# Mutations in a nanobody directed at an acyl carrier protein

The target is an acyl carrier protein from Actinomycetes, possibly a single domain of it.

Target sequence: MGGTLARLLADVAHVDEVPLDSHFFHDLGADSLVMAHFCARVRKRPDLPSVSMRDIYRHPTIRDLTAA

Starting nanobody, numbered sequentially along the chain: EVQLVESGGGLVQPGGSLRLSCAASGRTFSDEGLAWFRQAPGQEREFVAGISASGGSTLYADSVRGRFTNSRDNSKNTLYLQMNSLRAEDTAVYYCAAFDVASLEYLRDDELVEYWGQGTLVTVSS

A model of the two together, with the target as the first chain:
Amino acid sequence: MGGTLARLLADVAHVDEVPLDSHFFHDLGADSLVMAHFCARVRKRPDLPSVSMRDIYRHPTIRDLTAA
Amino acid sequence: EVQLVESGGGLVQPGGSLRLSCAASGRTFSDEGLAWFRQAPGQEREFVAGISASGGSTLYADSVRGRFTNSRDNSKNTLYLQMNSLRAEDTAVYYCAAFDVASLEYLRDDELVEYWGQGTLVTVSS
């Protein structure tokens, strides 16, 4: 789960990889638009649970998202 | 659990006016951008109007600017579209959309819509 989310975010954010403990906004430098597109991509994947921007703000790393 | 329910559609003459409402339930949307989209038969869904979370800023498609007014009442969790000077080309199903973002400029992108309403039909005909 976490590895799949990290790869998907890396693709959306145009970076080589997303470490599981990297803060989306502070460490990766993503903005709310990048993260909204990530959420949209996750919604299109039937094998993944939905992720909202509220989840992103509450759980700002891949590790935190998967624990939730 | 979250629902958006549009109302106020119907048949109206060219030059007439109509007011659409979108009642949101399941949670409060005061922190999110809201918008109206529309789709005529055989056409792609198109952006009509967007409004920021605060209601302080609005964005309109060029085809409706000056004729339509988008507003929201966060105390009622409701989005409104006042449509004046209606034309035959305004005939469409109008959809309420709630976004995963608050910023006005992103509200044109229907891929960012988190929840859609079921739509309300507006027919402008003599």
């Amino acid at each position: 789960m976490g590895g799949t989310l990290a790869r998907l975010l890396a693709d959306v954010a145009h970076v080589d990889e997303v470490p599981l403990d990297s803060h989306f906004f502070h460490d990766l430098g993503a903005d709310s638009l990048v993260m909204a597109h990530f959420c949209a991509r996750v919604r299109k994947r039937p094998d993944l649970p939905s992720v909202s921007m509220r989840d992103i703000y509450r759980h700002p790393t891949i590790r935190d998202l998967t624990a939730a | 659990e979250v629902q958006l329910v549009e109302s106020g559609g119907g048949l109206v003459q060219p030059g007439g006016s109509l007011r659409l409402s979108c009642a949101a339930s399941g949670r409060t949307f005061s922190d999110e951008g809201l918008a109206w989209f529309r789709q005529a038969p055989g056409q792609e869904r198109e952006f009509v109007a967007g409004i920021s979370a605060s209601g302080g800023s609005t964005l309109y498609a060029d085809s409706v600017r000056g004729r339509f007014t988008n507003s929201r009442d966060n105390s009622k969790n409701t989005l409104y579209l006042q449509m004046n000077s209606l034309r035959a080309e305004d005939t469409a199903v109008y959809y309420c959309a709630a976004f995963d973002v608050a910023s006005l400029e992103y509200l044109r992108d229907d891929e960012l819509v988190e929840y859609w309403g079921q739509g309300t039909l507006v027919t402008v005909s003599s």

All structures and effects described here come from computational prediction, and none has been confirmed by experiment.

## The CDR3 loop

The p.Asp100Met mutant, altered in the nanobody's CDR3, is expected to be a weaker binder than the starting design, which serves as the incumbent. Neither has a reliably modelled placement on the target, so no contact explains why a flexible, nonpolar side chain fares worse than the acid.

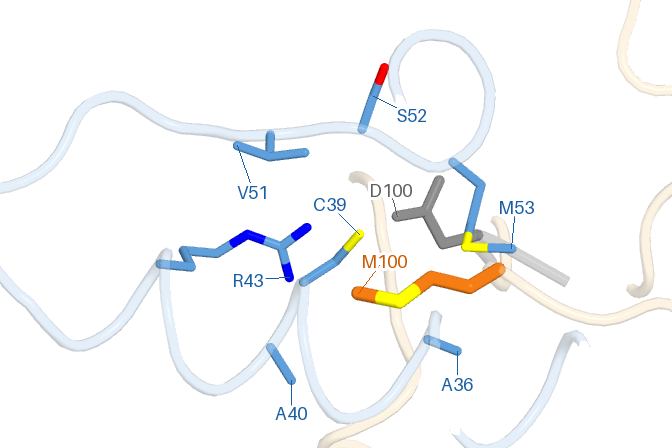
Close-up of p.Asp100Met with target Ala36, Arg43 and Met53, showing the old side chain in gray, the new one in orange and target residues in blue. In every panel, a dashed line is a polar contact in that particular model; some don't hold up in repeat predictions, and the text doesn't count them.

Further along CDR3, p.Val113Asp is predicted to destabilize the complex. A small hydrophobic group gives way to a negative charge, but the docking remains too uncertain to identify partners for either.

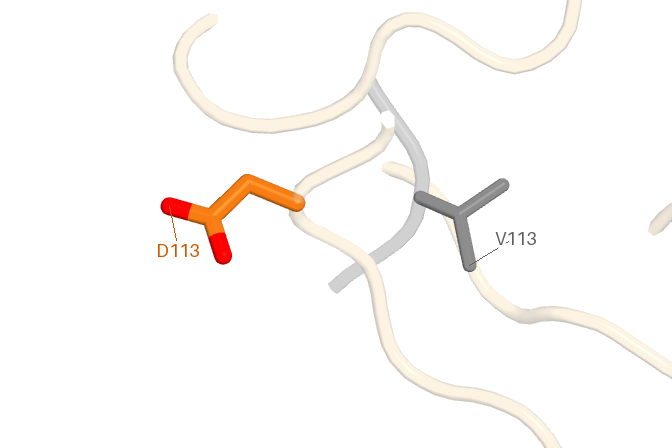
Close-up of p.Val113Asp, with the old binder laid onto the new pose and no target residue near enough to draw.

The CDR3 pair p.Tyr106Val/p.Glu111Leu is expected to make a weaker binder. Aliphatic groups replace an aromatic ring and an acid, and their effects cannot be separated.

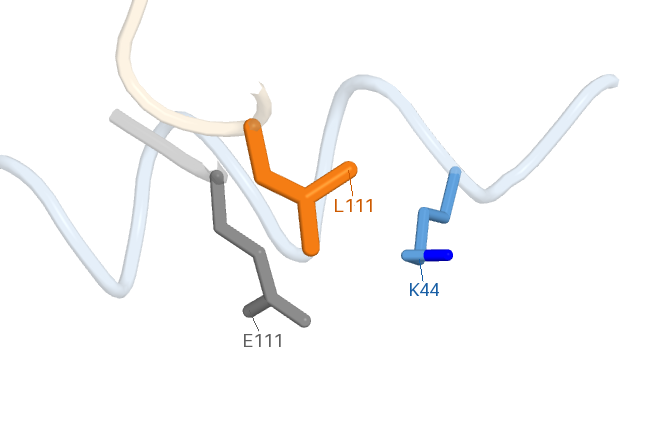
Close-up of p.Glu111Leu with target Lys44.

With p.Glu111Tyr, predicted stability is essentially unchanged. The charge at this position seems dispensable in a design whose placement is still unresolved, and the incumbent stays.

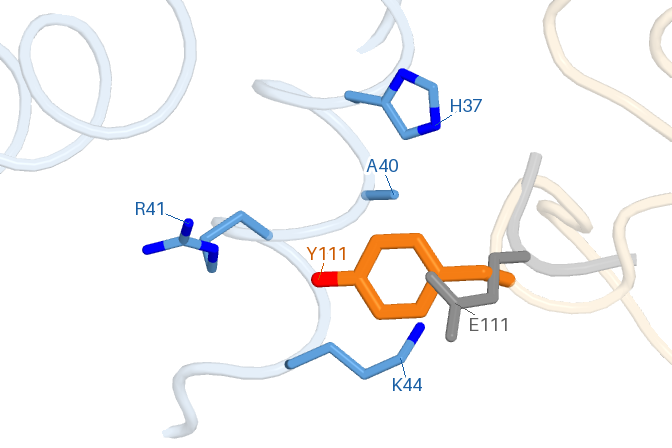
Close-up of p.Glu111Tyr with target His37, Ala40, Arg41 and Lys44.

## CDR1 and the flanks of CDR3

The mutant p.Glu32Tyr/p.Leu112Asp is predicted to destabilize the complex. It removes an acid from CDR1 and puts one in place of a CDR3 leucine, with no dependable contacts to show which matters.

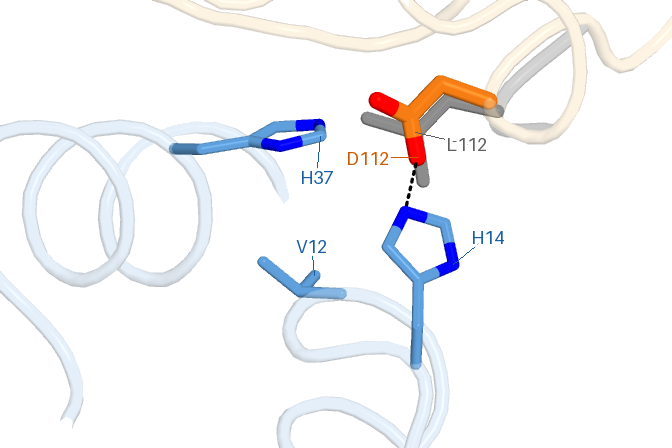
Close-up of p.Leu112Asp with target Val12, His14 and His37, the old binder laid onto the new pose.

For p.Asp100Ile, the expectation is a weaker binder. The branched side chain, like methionine, leaves the docking unsettled, suggesting that hydrophobicity alone is of no help here.

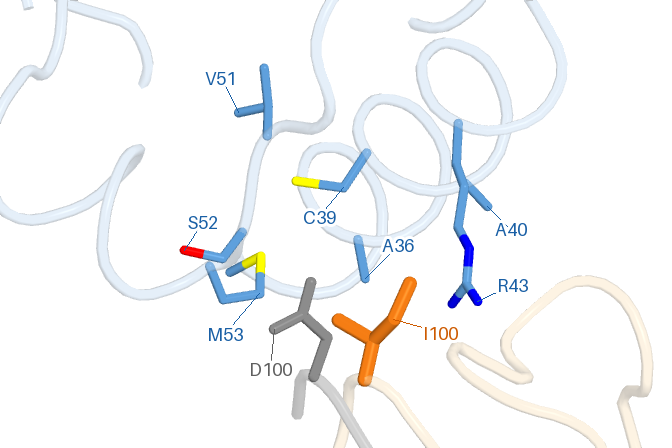
Close-up of p.Asp100Ile with target Ala36, Arg43 and Met53.

Combining p.Glu32Gln/p.Glu114Gly is predicted to destabilize the complex. CDR1 and CDR3 each lose a negative charge, and the uncertain structure implicates neither in particular.

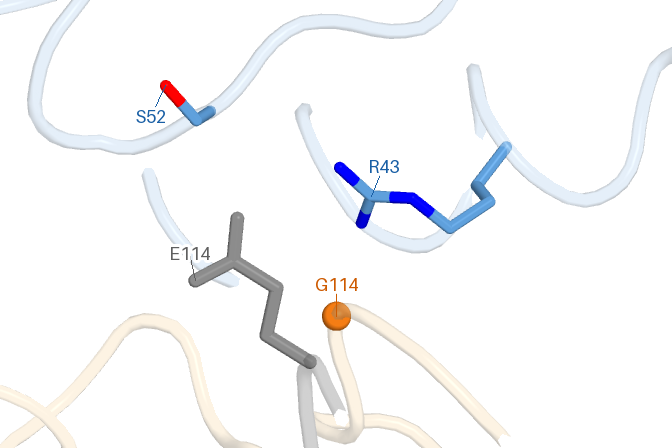
Close-up of p.Glu114Gly with target Arg43 and Ser52.

The single mutant p.Glu114Asn is expected to be a weaker binder. Asparagine is shorter and neutral, so the reach or charge of glutamate may matter, although no trustworthy contact supports this.

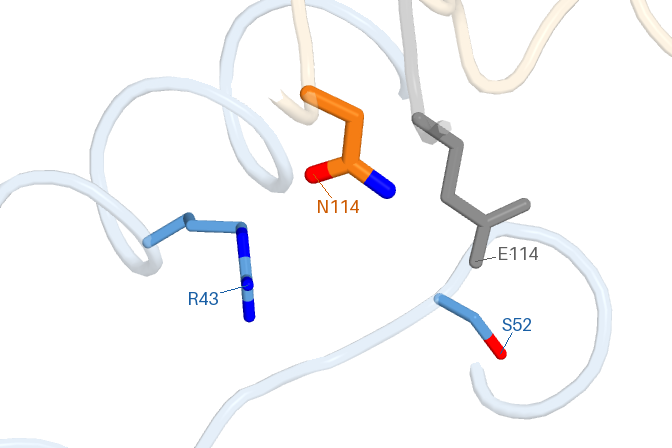
Close-up of p.Glu114Asn with target Arg43 and Ser52.

## The middle and ends of CDR3

The mutation p.Tyr106Ser is predicted to leave stability about the same. It keeps a hydroxyl and drops the ring, which apparently contributes little in this poorly placed design. The incumbent is retained.

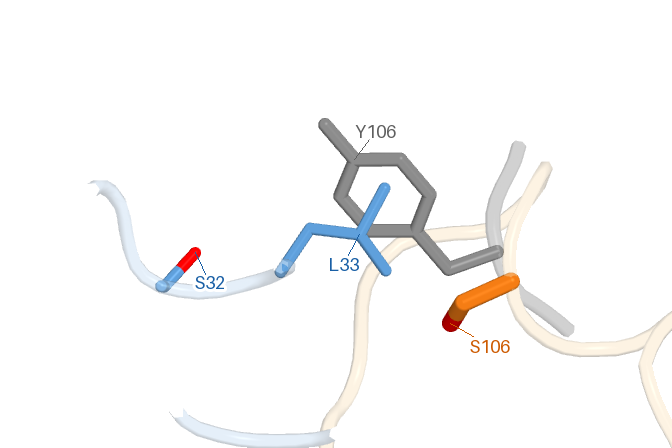
Close-up of p.Tyr106Ser with target Ser32 and Leu33.

A methionine at position 111, p.Glu111Met, is expected to give a weaker binder. Since tyrosine is tolerated, charge loss is an incomplete explanation, and the structure offers no better one.

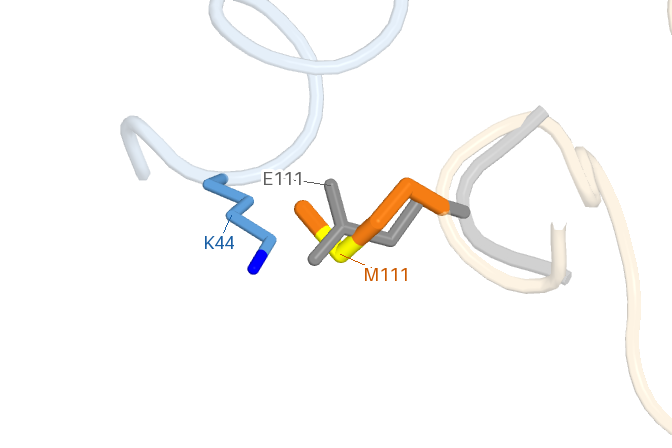
Close-up of p.Glu111Met with target Lys44.

The adjacent mutations p.Leu112Asn/p.Val113Glu are predicted to destabilize the complex. Two hydrophobic residues turn polar, and an acid at 113 again accompanies a loss, but the nanobody's orientation remains undetermined.

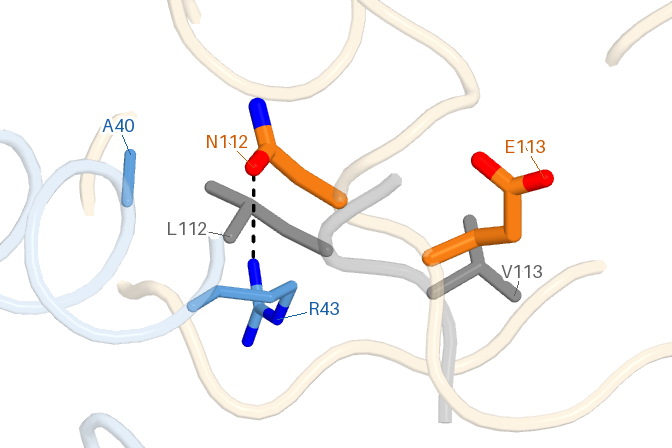
Close-up of p.Leu112Asn/p.Val113Glu with target Ala40 and Arg43, the old binder laid onto the new pose.

The p.Asp100Ser mutant is expected to be a weaker binder. A small, uncharged polar side chain resolves the docking no better than the hydrophobic ones.

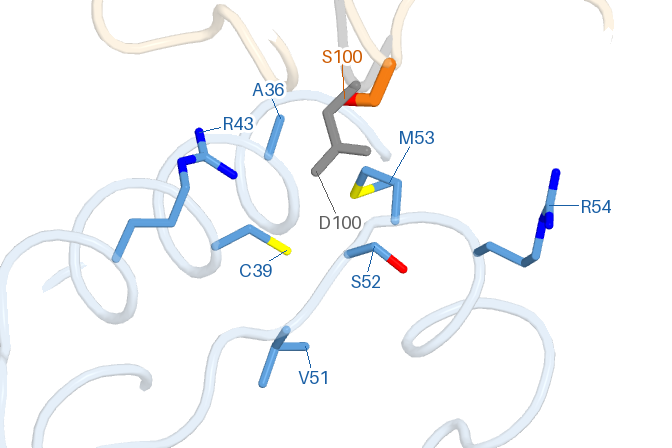
Close-up of p.Asp100Ser with target Arg43, Ser52 and Met53.

Introducing p.Val101Trp/p.Leu112His is predicted to destabilize the complex. Both aliphatic side chains become rings, which may be harder to accommodate, though there are no reliable contacts to check.

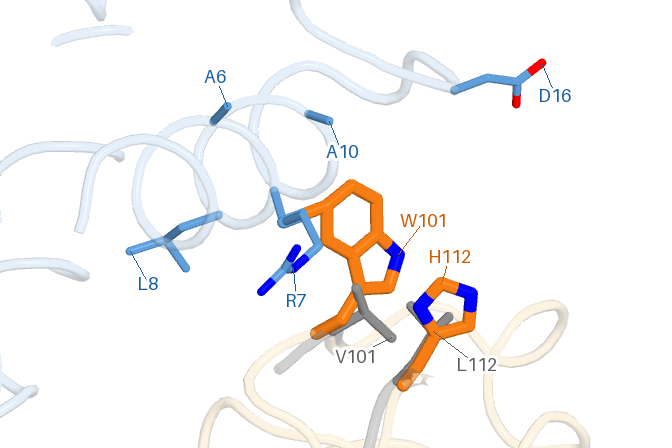
Close-up of p.Val101Trp/p.Leu112His with target Arg7, Leu8 and Asp16, the old binder laid onto the new pose.

The triple mutant p.Asp100Tyr/p.Leu112Thr/p.Glu114Gln is expected to be a weaker binder. It adds bulk, shortens a hydrophobic side chain and removes two charges at once, and no cause can be singled out.

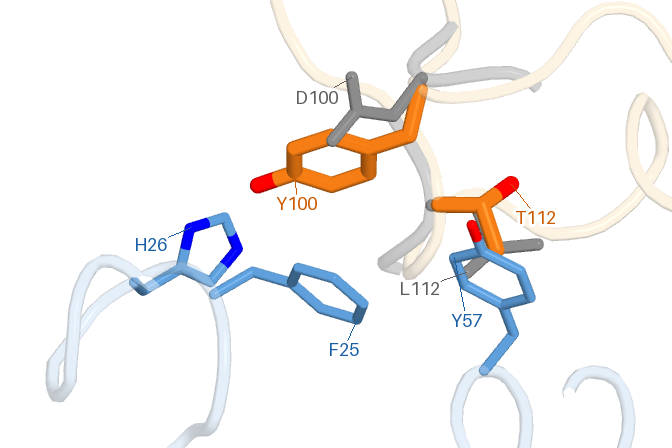
Close-up of p.Asp100Tyr/p.Leu112Thr with target Phe25, His26 and Tyr57, the old binder laid onto the new pose.

The mutation p.Asp100Gly is predicted to stabilize the complex greatly, and this mutant becomes the incumbent. The nanobody now takes up a defined position, with Gly100 just brushing target Met53. So faint a contact is unlikely to account for the gain, and neither is charge removal alone, since methionine, isoleucine and serine all fare worse than aspartate. More plausibly, the absence of a side chain lets the loop approach the target, or glycine permits a backbone conformation that other residues resist.

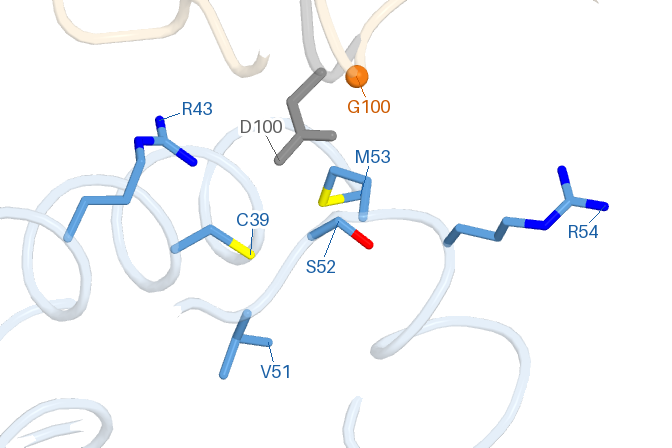
Close-up of p.Asp100Gly with target Cys39, Arg43, Val51, Ser52 and Met53.

## Central CDR3 and the other loop positions

On the Gly100 background, p.Leu107Phe is expected to bind about as well as the incumbent and is not kept. Neither leucine nor phenylalanine maintains contact with the target, so the larger ring apparently has nothing to engage.

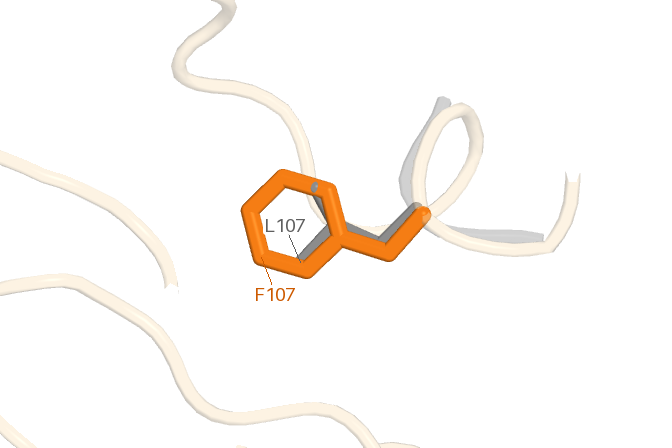
Close-up of p.Leu107Phe, with no target residue near enough to draw.

The pair p.Leu104Thr/p.Tyr106Gly is expected to make a stronger binder and is carried forward. Position 104 has no persistent target contact before or after. Tyr106 rests against target Leu33, whereas Gly106 only grazes it, and the nanobody's Val101 gains a contact with target Ser32. Giving up the ring may let the loop settle differently, but neither mutation is tested alone, and the gain belongs to the pair.

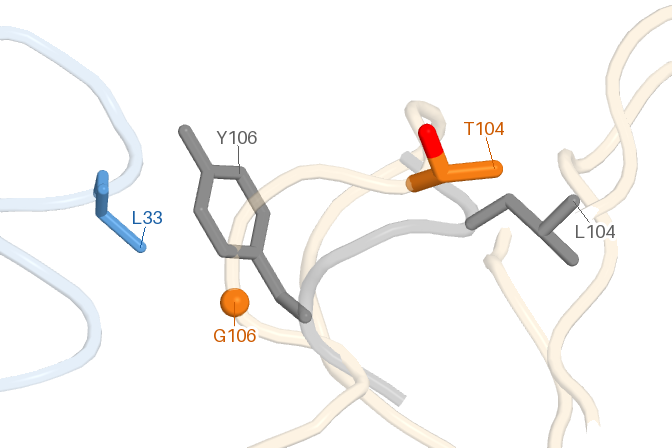
Close-up of p.Leu104Thr/p.Tyr106Gly with target Leu33.

Adding p.Glu32Arg/p.Val101Leu/p.Asp110Pro is predicted to stabilize the complex further, and all three mutations are kept. Where Val101 meets only target Ser32, the longer Leu101 also lies against Leu33, Ala36 and Met53, a largely nonpolar patch well suited to leucine. Nanobody positions 32 and 110 make no lasting contact with the target in either form. Better packing is the most visible explanation, although the charge reversal in CDR1 or the stiffening effect of proline could contribute indirectly.

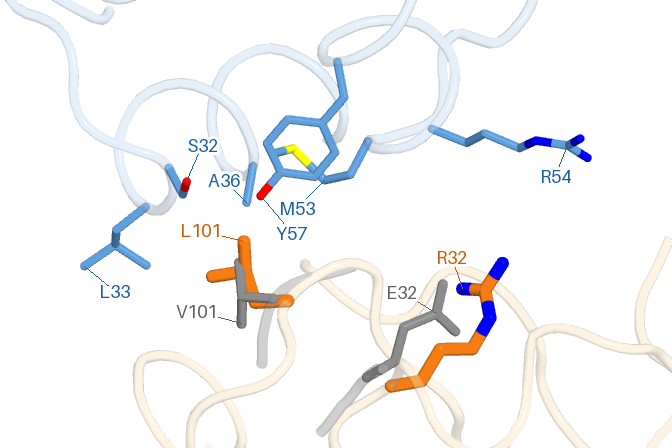
Close-up of p.Glu32Arg/p.Val101Leu with target Ser32, Leu33, Ala36, Met53, Arg54 and Tyr57.

## The assembled interface

The best design overall is this last mutant, p.Glu32Arg/p.Asp100Gly/p.Val101Leu/p.Leu104Thr/p.Tyr106Gly/p.Asp110Pro. It is expected to be a much stronger binder than the starting nanobody, although its interface is predicted with only moderate confidence.

Final sequence: EVQLVESGGGLVQPGGSLRLSCAASGRTFSDRGLAWFRQAPGQEREFVAGISASGGSTLYADSVRGRFTNSRDNSKNTLYLQMNSLRAEDTAVYYCAAFGLASTEGLRDPELVEYWGQGTLVTVSS

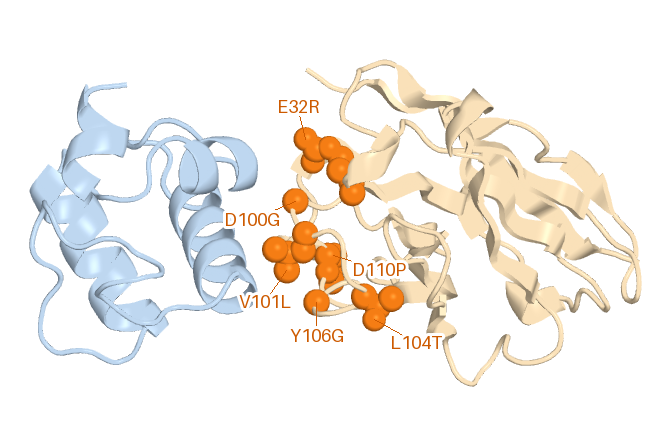
The whole final complex, with the target in pale blue, the nanobody in pale orange and side chains that differ from the start as orange spheres.

The predictions favor a binder whose CDR3 covers the helical target surface from Ser32 to Lys44 and reaches Ser52 and Met53. At nanobody position 100 they favor glycine, the only residue tried there that yields a defined complex. Two aliphatic side chains supply nonpolar packing: Leu101 against target Ser32, Leu33, Ala36 and Met53, and Leu112 against target Ala36 and His37.

Two glutamates supply the polar contacts. Glu111 lies along target Lys44 and forms a salt bridge with it, while its backbone hydrogen-bonds to target Arg43. Glu114 sits against target Ser52 and hydrogen-bonds to the backbone of Met53. Both appear worth keeping, though their replacements are tested only before the docking is defined, and tyrosine is then tolerated at 111. Glycine at 106 is favored in combination with threonine at 104.

The predictions argue against side chains at position 100, an acid at 113 and a shorter, neutral residue at 114. Polar replacements of Leu112 also look unfavorable, although each comes with other mutations, and extra bulk at 107 brings no expected benefit. Finally, Arg27 in the nanobody's CDR1 lies close to target Arg54, a possible repulsion that no mutant tests and a reason for caution about positive charge there.